Mutational analysis of a nanobody designed against an Ignavibacteria STAS domain-containing protein

The target, a STAS domain-containing protein from Ignavibacteria, was represented by this sequence: MSEDFTIISELNNNILVLKTNGYINNTGGEKIAQEFSKHQDSVKKVVIDLEKSNVVNSIGISYLLEIVESLNESGGKLFFTNLDPTIEKTFQIMGIFQFAEKTDSIDSVVG

The starting binder was a 113-residue nanobody (VHH): QVQLQESGGGLVQAGGSLRLSCAASGNTRRILAMGWYRQAPGKEREFVAAIFLGVYIDYADSVKGRFTISRDNAKNTVYLQMNSLKPEDTAVYYCASNLKKYWGQGTQVTVSS

The two are predicted to dock like this:
Amino acid sequence: MSEDFTIISELNNNILVLKTNGYINNTGGEKIAQEFSKHQDSVKKVVIDLEKSNVVNSIGISYLLEIVESLNESGGKLFFTNLDPTIEKTFQIMGIFQFAEKTDSIDSVVG
Amino acid sequence: QVQLQESGGGLVQAGGSLRLSCAASGNTRRILAMGWYRQAPGKEREFVAAIFLGVYIDYADSVKGRFTISRDNAKNTVYLQMNSLKPEDTAVYYCASNLKKYWGQGTQVTVSS
Repeated sequence: MSEDFTIISELNNNILVLKTNGYINNTGGEKIAQEFSKHQDSVKKVVIDLEKSNVVNSIGISYLLEIVESLNESGGKLFFTNLDPTIEKTFQIMGIFQFAEKTDSIDSVVG
Repeated sequence: QVQLQESGGGLVQAGGSLRLSCAASGNTRRILAMGWYRQAPGKEREFVAAIFLGVYIDYADSVKGRFTISRDNAKNTVYLQMNSLKPEDTAVYYCASNLKKYWGQGTQVTVSS
């Protein structure tokens, strides 16, 4: 019954890439926020790769909103890529894309 | 700098109803979501309901069908209509913006059997 949420972080050209694996609930969301906090003073662009995260809940999303707000305050931007269609629809209905961007790939941001 | 003020709590008999309000002031243009958490004595604060930009709504399983969250964007106010109240709903109810970033001081709800 271990609910292992994992995250791989990579820093490319001052762009933080976070590849998540698992349920973005309170535990997963908190781990994403903790990983972002390690870099938040040194990056303005963050890409969250959701290829291996196909379930979210509102508490998990609350941590993503913290990241969105932090980046927007510093003139940066949060990007999402590889979204499950259900998650993409949920984010669209929530209005997240008014403040963060959907991108086709990590390479589209990192270049 | 967002200030949140809850109101509408009180004492109610089981089966009754209460309506909580949470008024937001300050820099409200950055509020993406507003919601409610509650904390019973000796327990951790738990999620109750959230509303995102007025269209996406989520509820904890324990309150689905009994509680309704709504938002008046013109007044920057969120409401929690609580029906069919149970003693287990007794708690301090906290309003939160962006679910965890800004908190109110809380309003007590006590449901007597």

The site lay on the target's helices. It combined hydrophobic residues, including Ile59, Ile61, Leu65, Val68, Met94 and Phe99, with the small polar Ser58 and Ser62 and the acidic Glu66, Glu69 and Glu73. Residues were numbered sequentially along each chain, without an antibody numbering scheme. All structures and outcomes were computed predictions, and binding was never measured. Each candidate was made from the parent sequence, meaning the best design up to that point. The first parent was the starting nanobody, which could not be placed on the target with confidence.

(1) With L32I in CDR1 and K100A in CDR3, predicted affinity was essentially unchanged. One mutation moved a hydrophobic branch closer to the backbone and the other removed a positive charge, but the nanobody's position remained uncertain.

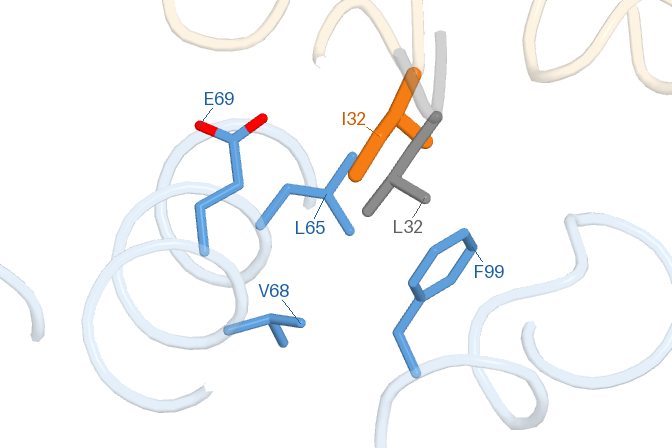
The L32I mutation is shown with the old side chain in gray, the new one in orange, and target Leu65, Val68, Glu69 and Phe99 in blue. Only one of the repeated predictions is pictured each time, with dashes for its possible hydrogen bonds; a bond that most other predictions lack is treated as absent in the text.

(2) R30S in CDR1 and D58A in CDR2 together ranked worse. Both exchanged a charged side chain for a small neutral one. Neither parent nor candidate had a reliable pose, so contacts could not explain the decline.

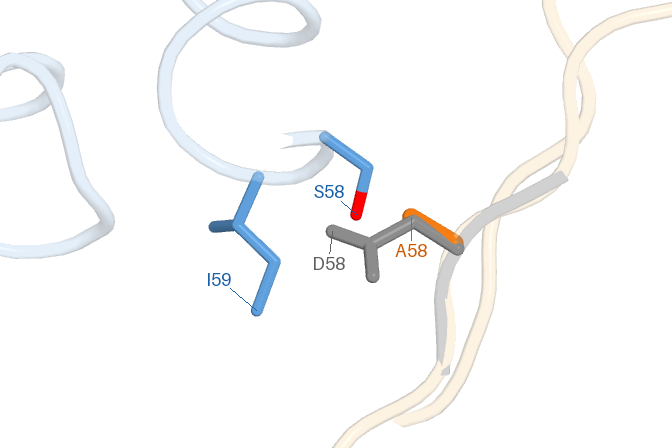
D58A is shown with target Ser58 and Ile59, the old binder overlaid on the new pose.

(3) When CDR2 received Y56D and D58Q, computed binding went down. The loop lost an aromatic ring and its negative charge moved from position 58 to 56, with the binding mode still unresolved.

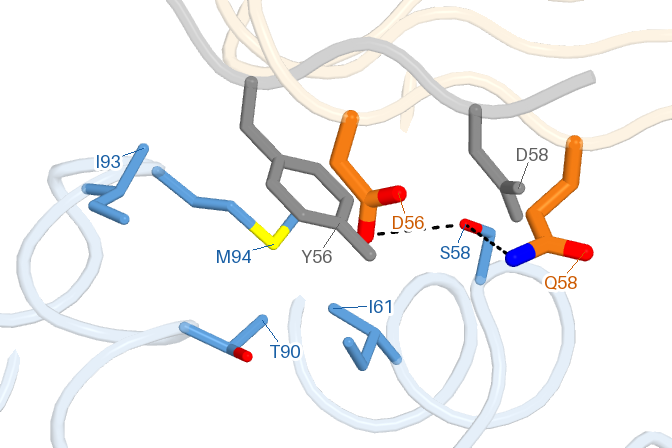
Y56D and D58Q are shown with target Ser58, Ile61, Thr90, Ile93 and Met94.

(4) Pairing D58H in CDR2 with N98Y in CDR3 decreased predicted affinity. Both mutations put rings in place of compact polar groups, and no dependable contacts emerged.

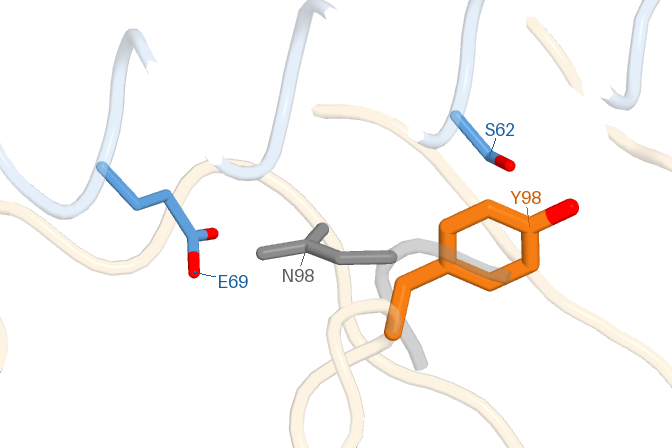
N98Y is shown beside target Ser62 and Glu69.

(5) The candidate carrying F52H in CDR2 and N98D in CDR3 ranked worse. An added carboxylate might be unwelcome near the target's glutamates, but without a credible pose this remained conjecture.

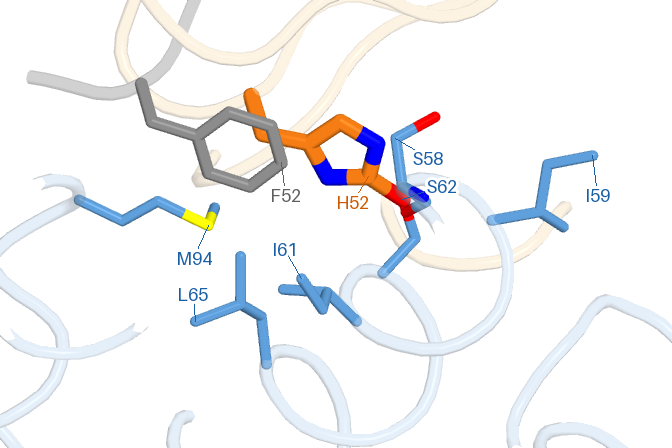
F52H is shown among target residues including Ile61, Ser62, Leu65 and Met94.

(6) L32I in CDR1, now with Y56F in CDR2, left the ranking about level. These conservative mutations reshaped one side chain and removed a hydroxyl from the other, without settling the nanobody on the target.

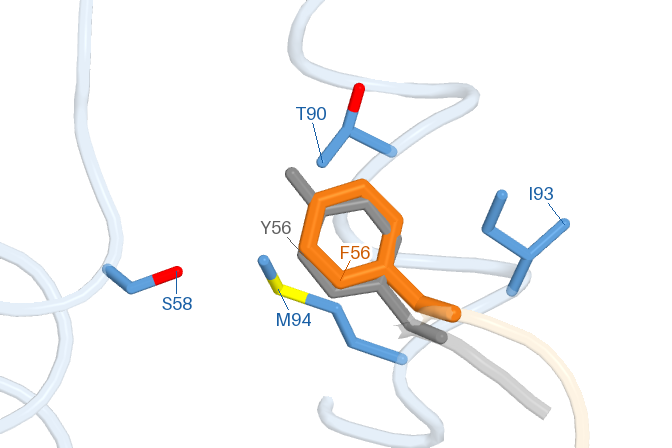
Y56F is shown with target Ser58, Thr90, Ile93 and Met94.

(7) After R30T in CDR1 and F52P in CDR2, computed binding went down. Proline removed an aromatic group and constrained the backbone, although the complex was too uncertain to reveal a cause. The starting nanobody remained the parent sequence.

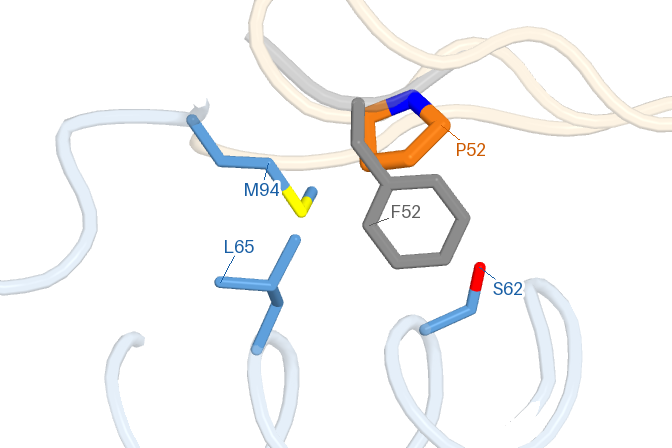
F52P is shown with target Ser62, Leu65 and Met94, the old binder overlaid on the new pose.

(8) With R30F in CDR1 and Y59L in CDR2, the modelled interface improved, and a well-defined pose appeared. Binder Phe30 lay against target Glu69, Asn72 and Phe99, whereas Leu59 made no consistent contact. The new ring plausibly helped by covering Phe99 and the aliphatic parts of its polar neighbours, though an indirect contribution from Leu59 could not be excluded. Both mutations were carried forward.

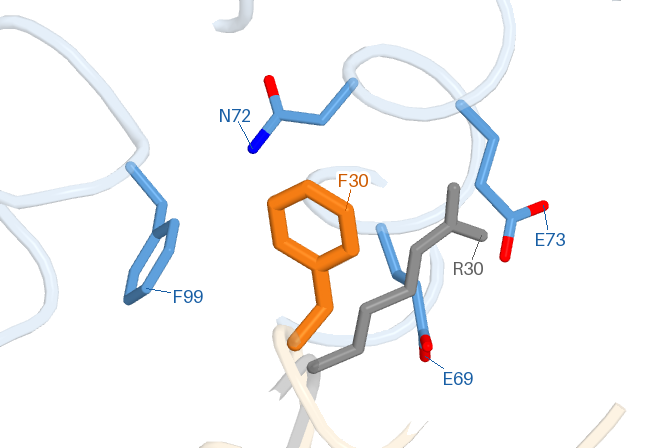
R30F is shown with target Glu69, Asn72, Glu73 and Phe99.

(9) A33M in CDR1 combined with N98Y in CDR3 caused the modelled interface to deteriorate. In the parent, Ala33 had grazed target Leu65 and Asn98 had rested against it, but the candidate lost its defined pose. Two larger side chains may have crowded the same part of the helix.

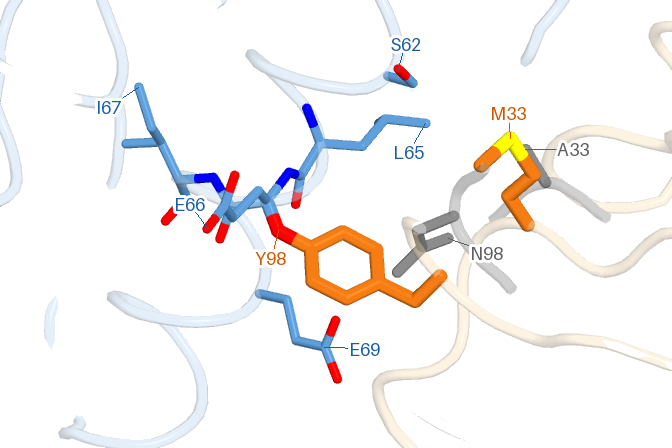
N98Y and A33M are shown with target Ser62, Leu65, Glu66, Ile67 and Glu69.

(10) D58V in CDR2 and K100R in CDR3 lowered predicted affinity. Binder Asp58 had touched and hydrogen-bonded to target Ser58, as had binder Lys100 to target Tyr63. Valine's side chain could form no such bond, but the pose became unreliable and the loss could not be assigned to either mutation.

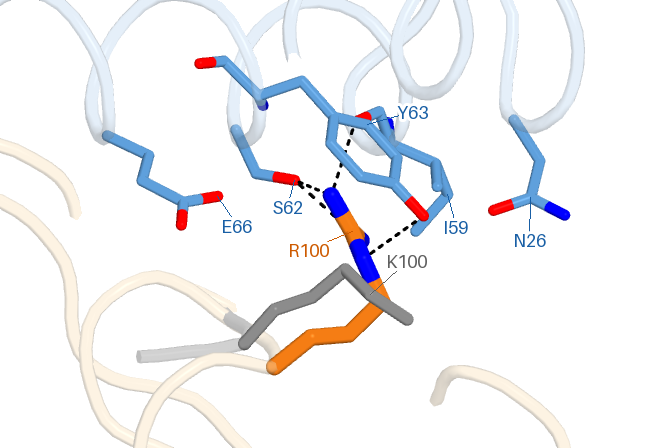
K100R is shown with target Asn26, Ile59, Ser62, Tyr63 and Glu66.

(11) Two CDR1 mutations, F30M and A33F, gave a candidate that ranked worse and could no longer be placed confidently. The first removed the ring that had met target Glu69, Asn72 and Phe99. The second introduced bulk where alanine had skimmed target Leu65, which, with candidate 9, suggested limited room at position 33.

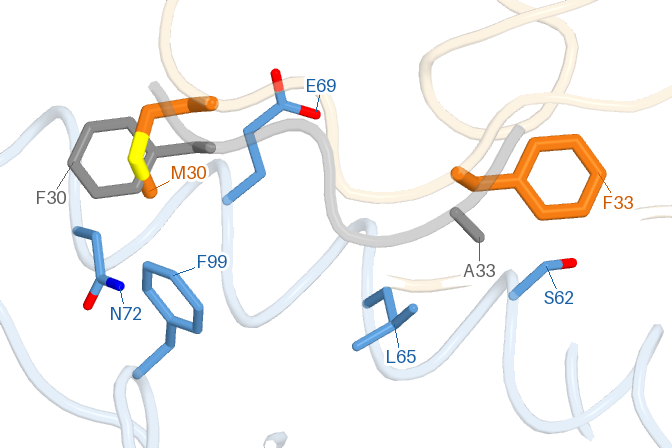
F30M and A33F are shown with target Ser62, Leu65, Glu69, Asn72 and Phe99.

(12) With F30S in CDR1 and N98G in CDR3, computed binding held roughly steady. Binder Ser30 traded the ring's contacts for packing and a hydrogen bond with target Glu73, while Gly98 lost target Leu65 and only brushed Glu66 and Glu69. Elsewhere, the binder's Leu32 backbone bonded to target Glu69, and its Phe52 and Leu53 reached target Ser62 and Met94, respectively. A backbone hydrogen bond between binder Gly54 and target Met94 disappeared. Gains and losses apparently balanced, and the parent sequence was retained.

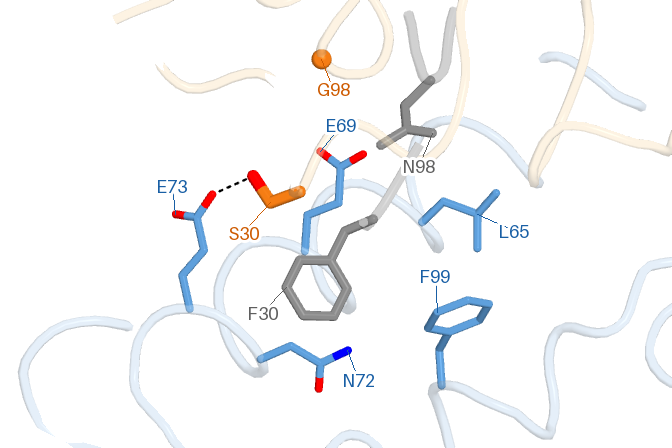
F30S and N98G are shown with target Leu65, Glu69, Asn72, Glu73 and Phe99.

(13) On introduction of R29K in CDR1 and L99I in CDR3, the modelled interface deteriorated and the pose became uncertain. Binder Arg29 had made no persistent contact, whereas Leu99 had lain against target Ser62. A poorer fit of the β-branched isoleucine was therefore plausible, although it was not tested alone.

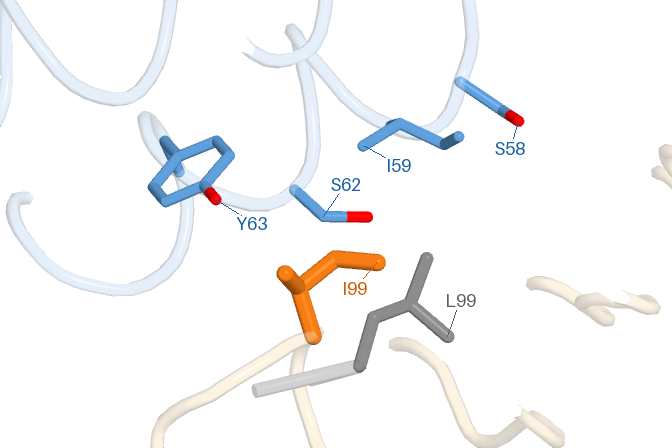
L99I is shown with target Ser58, Ile59, Ser62 and Tyr63.

(14) F52L in CDR2 with K100R in CDR3 ranked about the same as the parent and was not retained. Binder Leu52 kept the ring's contacts with target Leu65 and Met94 and exchanged Ser58 for Ile61. Binder Arg100 stayed against target Tyr63, losing that hydrogen bond but forming a salt bridge with Glu66. Binder Leu32 gained packing with target Val68 and a backbone hydrogen bond to Glu69, and binder Leu53 met target Leu65. These gains may have been offset as binder Phe30 left target Phe99 and binder Gly54 lost its bond to Met94.

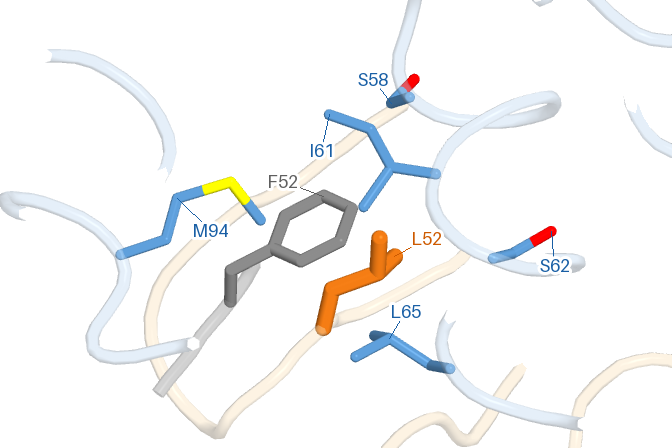
F52L is shown with target Ser58, Ile61, Ser62, Leu65 and Met94.

(15) When A33V in CDR1 accompanied F52L in CDR2, predicted affinity increased and the pose shifted. Where alanine had scarcely reached target Leu65, Val33 packed against Ser62, Leu65 and Glu66, and its backbone hydrogen-bonded to Glu69. Binder Leu52 contacted target Ile61, Ser62 and Leu65, in place of the ring's Ser58, Leu65 and Met94. Binder Leu32 moved from target Leu65 to Val68 and gained a backbone bond to Glu69, while binder Leu53 took up Leu65 and binder Phe30 left Glu69 and Phe99. Valine seemed large enough to reach the helix without crowding it. The neutral result of candidate 14 also pointed to Val33, without isolating it. Both mutations entered the parent sequence.

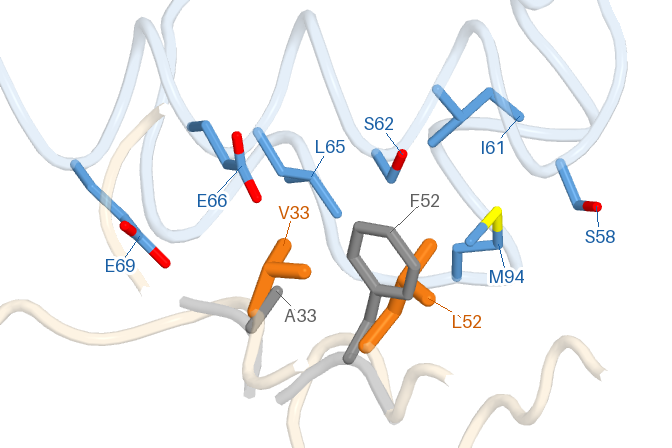
F52L and A33V are shown with target residues including Ile61, Ser62, Leu65, Glu66 and Glu69, the old binder overlaid on the new pose.

(16) D58A in CDR2 together with N98G in CDR3 ranked better. Binder Ala58 stayed against target Ser58 and Ile59 but lost the hydrogen bond to Ser58. Binder Gly98 kept a backbone bond to target Glu69 while giving up the asparagine's bond to Glu73. The framework residue Phe47 gained contact with target Ile59, and the binder's Leu99 backbone lost a bond to target Glu66. Added hydrophobic packing or a more accommodating CDR3 backbone may have outweighed the lost hydrogen bonds. Context probably mattered, since the same mutations had appeared in candidates 2 and 12 without a gain. Both were kept.

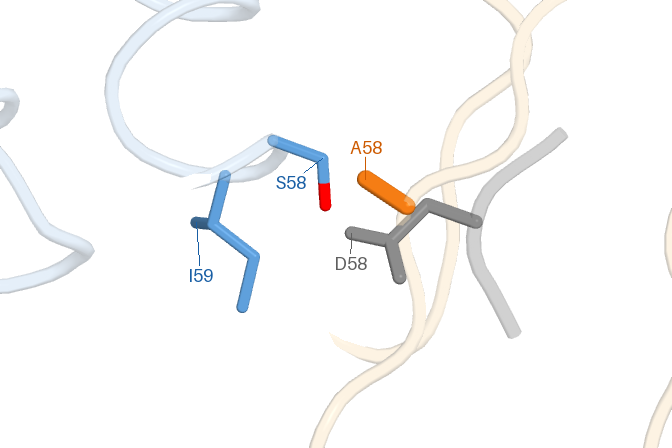
D58A is shown beside target Ser58 and Ile59.

(17) With L32F in CDR1 and Y56S in CDR2, computed binding went down sharply, and no reliable pose survived. Binder Leu32 had fitted against target Val68, Glu69 and Phe99, with a backbone bond to Glu69. Binder Tyr56 had covered target Met94 and hydrogen-bonded to the backbone of Ile93. Crowding at the first position, lost reach at the second, or both could have been responsible.

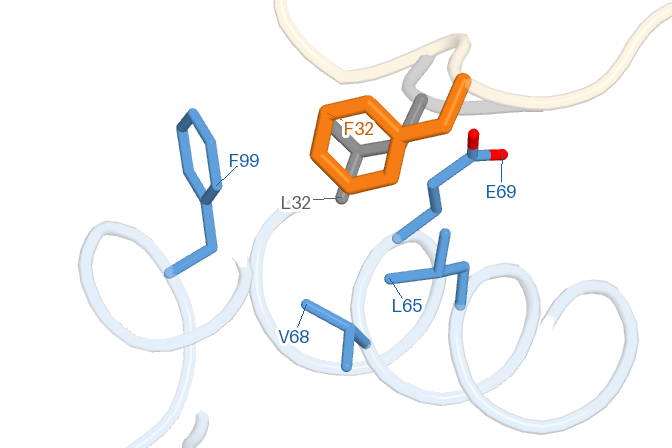
L32F is shown with target Leu65, Val68, Glu69 and Phe99.

(18) Following M34I in CDR1 and K100G in CDR3, computed binding went up, and both mutations were adopted. Position 34 had no stable target contact before or after. Binder Lys100 had only grazed target Tyr63 and Glu66, and glycine made no lasting contact. The neighbouring Lys101, however, gained a salt bridge with target Glu73, suggesting an indirect benefit through loop conformation.

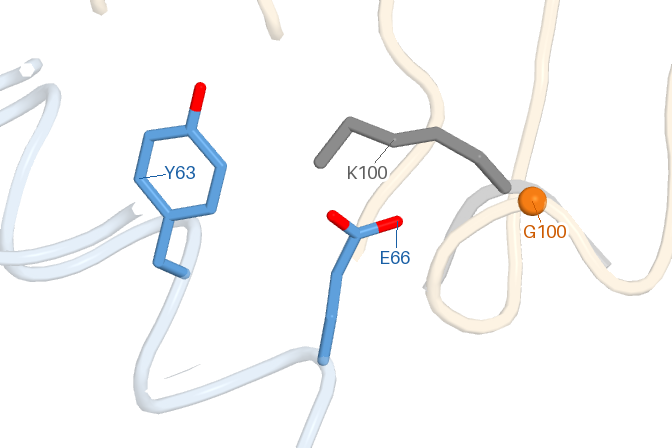
K100G is shown with target Tyr63 and Glu66.

Candidate 18 was the best design overall and ranked far better than the starting nanobody. It carried R30F, A33V, M34I, F52L, D58A, Y59L, N98G and K100G, and its interface was predicted with confidence.

Its sequence was: QVQLQESGGGLVQAGGSLRLSCAASGNTRFILVIGWYRQAPGKEREFVAAILLGVYIALADSVKGRFTISRDNAKNTVYLQMNSLKPEDTAVYYCASGLGKYWGQGTQVTVSS

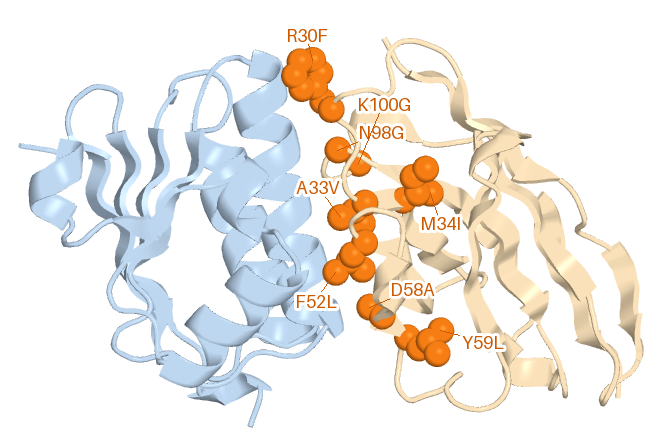
The final complex is shown with the target in pale blue, the binder in pale orange, and side chains that differ from the start as orange spheres.

Overall, the predictions favored moderately sized aliphatic side chains against the target's hydrophobic surface. Binder Leu32, Val33, Leu52 and Leu53 together covered target Ile61, Leu65, Val68, Met94 and Phe99. Around them, binder Tyr56 lay on target Met94, binder Phe47 and the small Ala58 met target Ile59, and binder Leu99 reached target Phe36 and Ile67. Binder Phe30 finished against target Asn72 and Glu73, although candidate 12 suggested that a ring was not indispensable there.

The target's glutamates were best matched in the models by hydrogen-bond donors and a well-placed positive charge. Glu69 bonded to the binder's backbone at positions 32, 33 and 98 and to Ser97, while Glu66 bonded to the backbone at 98 and, once again, 99. Glu73 paired with binder Lys101 and Tyr102. Glycine at 98 and 100 suited this arrangement.

The predictions disfavored candidates with large side chains at binder position 33, phenylalanine at 32, histidine or proline at 52, small polar residues at 56, tyrosine or aspartate at 98, or isoleucine at 99. Because mutations were always made in pairs, these individual preferences remained inferences. The pattern they supported was close hydrophobic packing without excess bulk, with the loop backbones near enough to bond to the glutamates.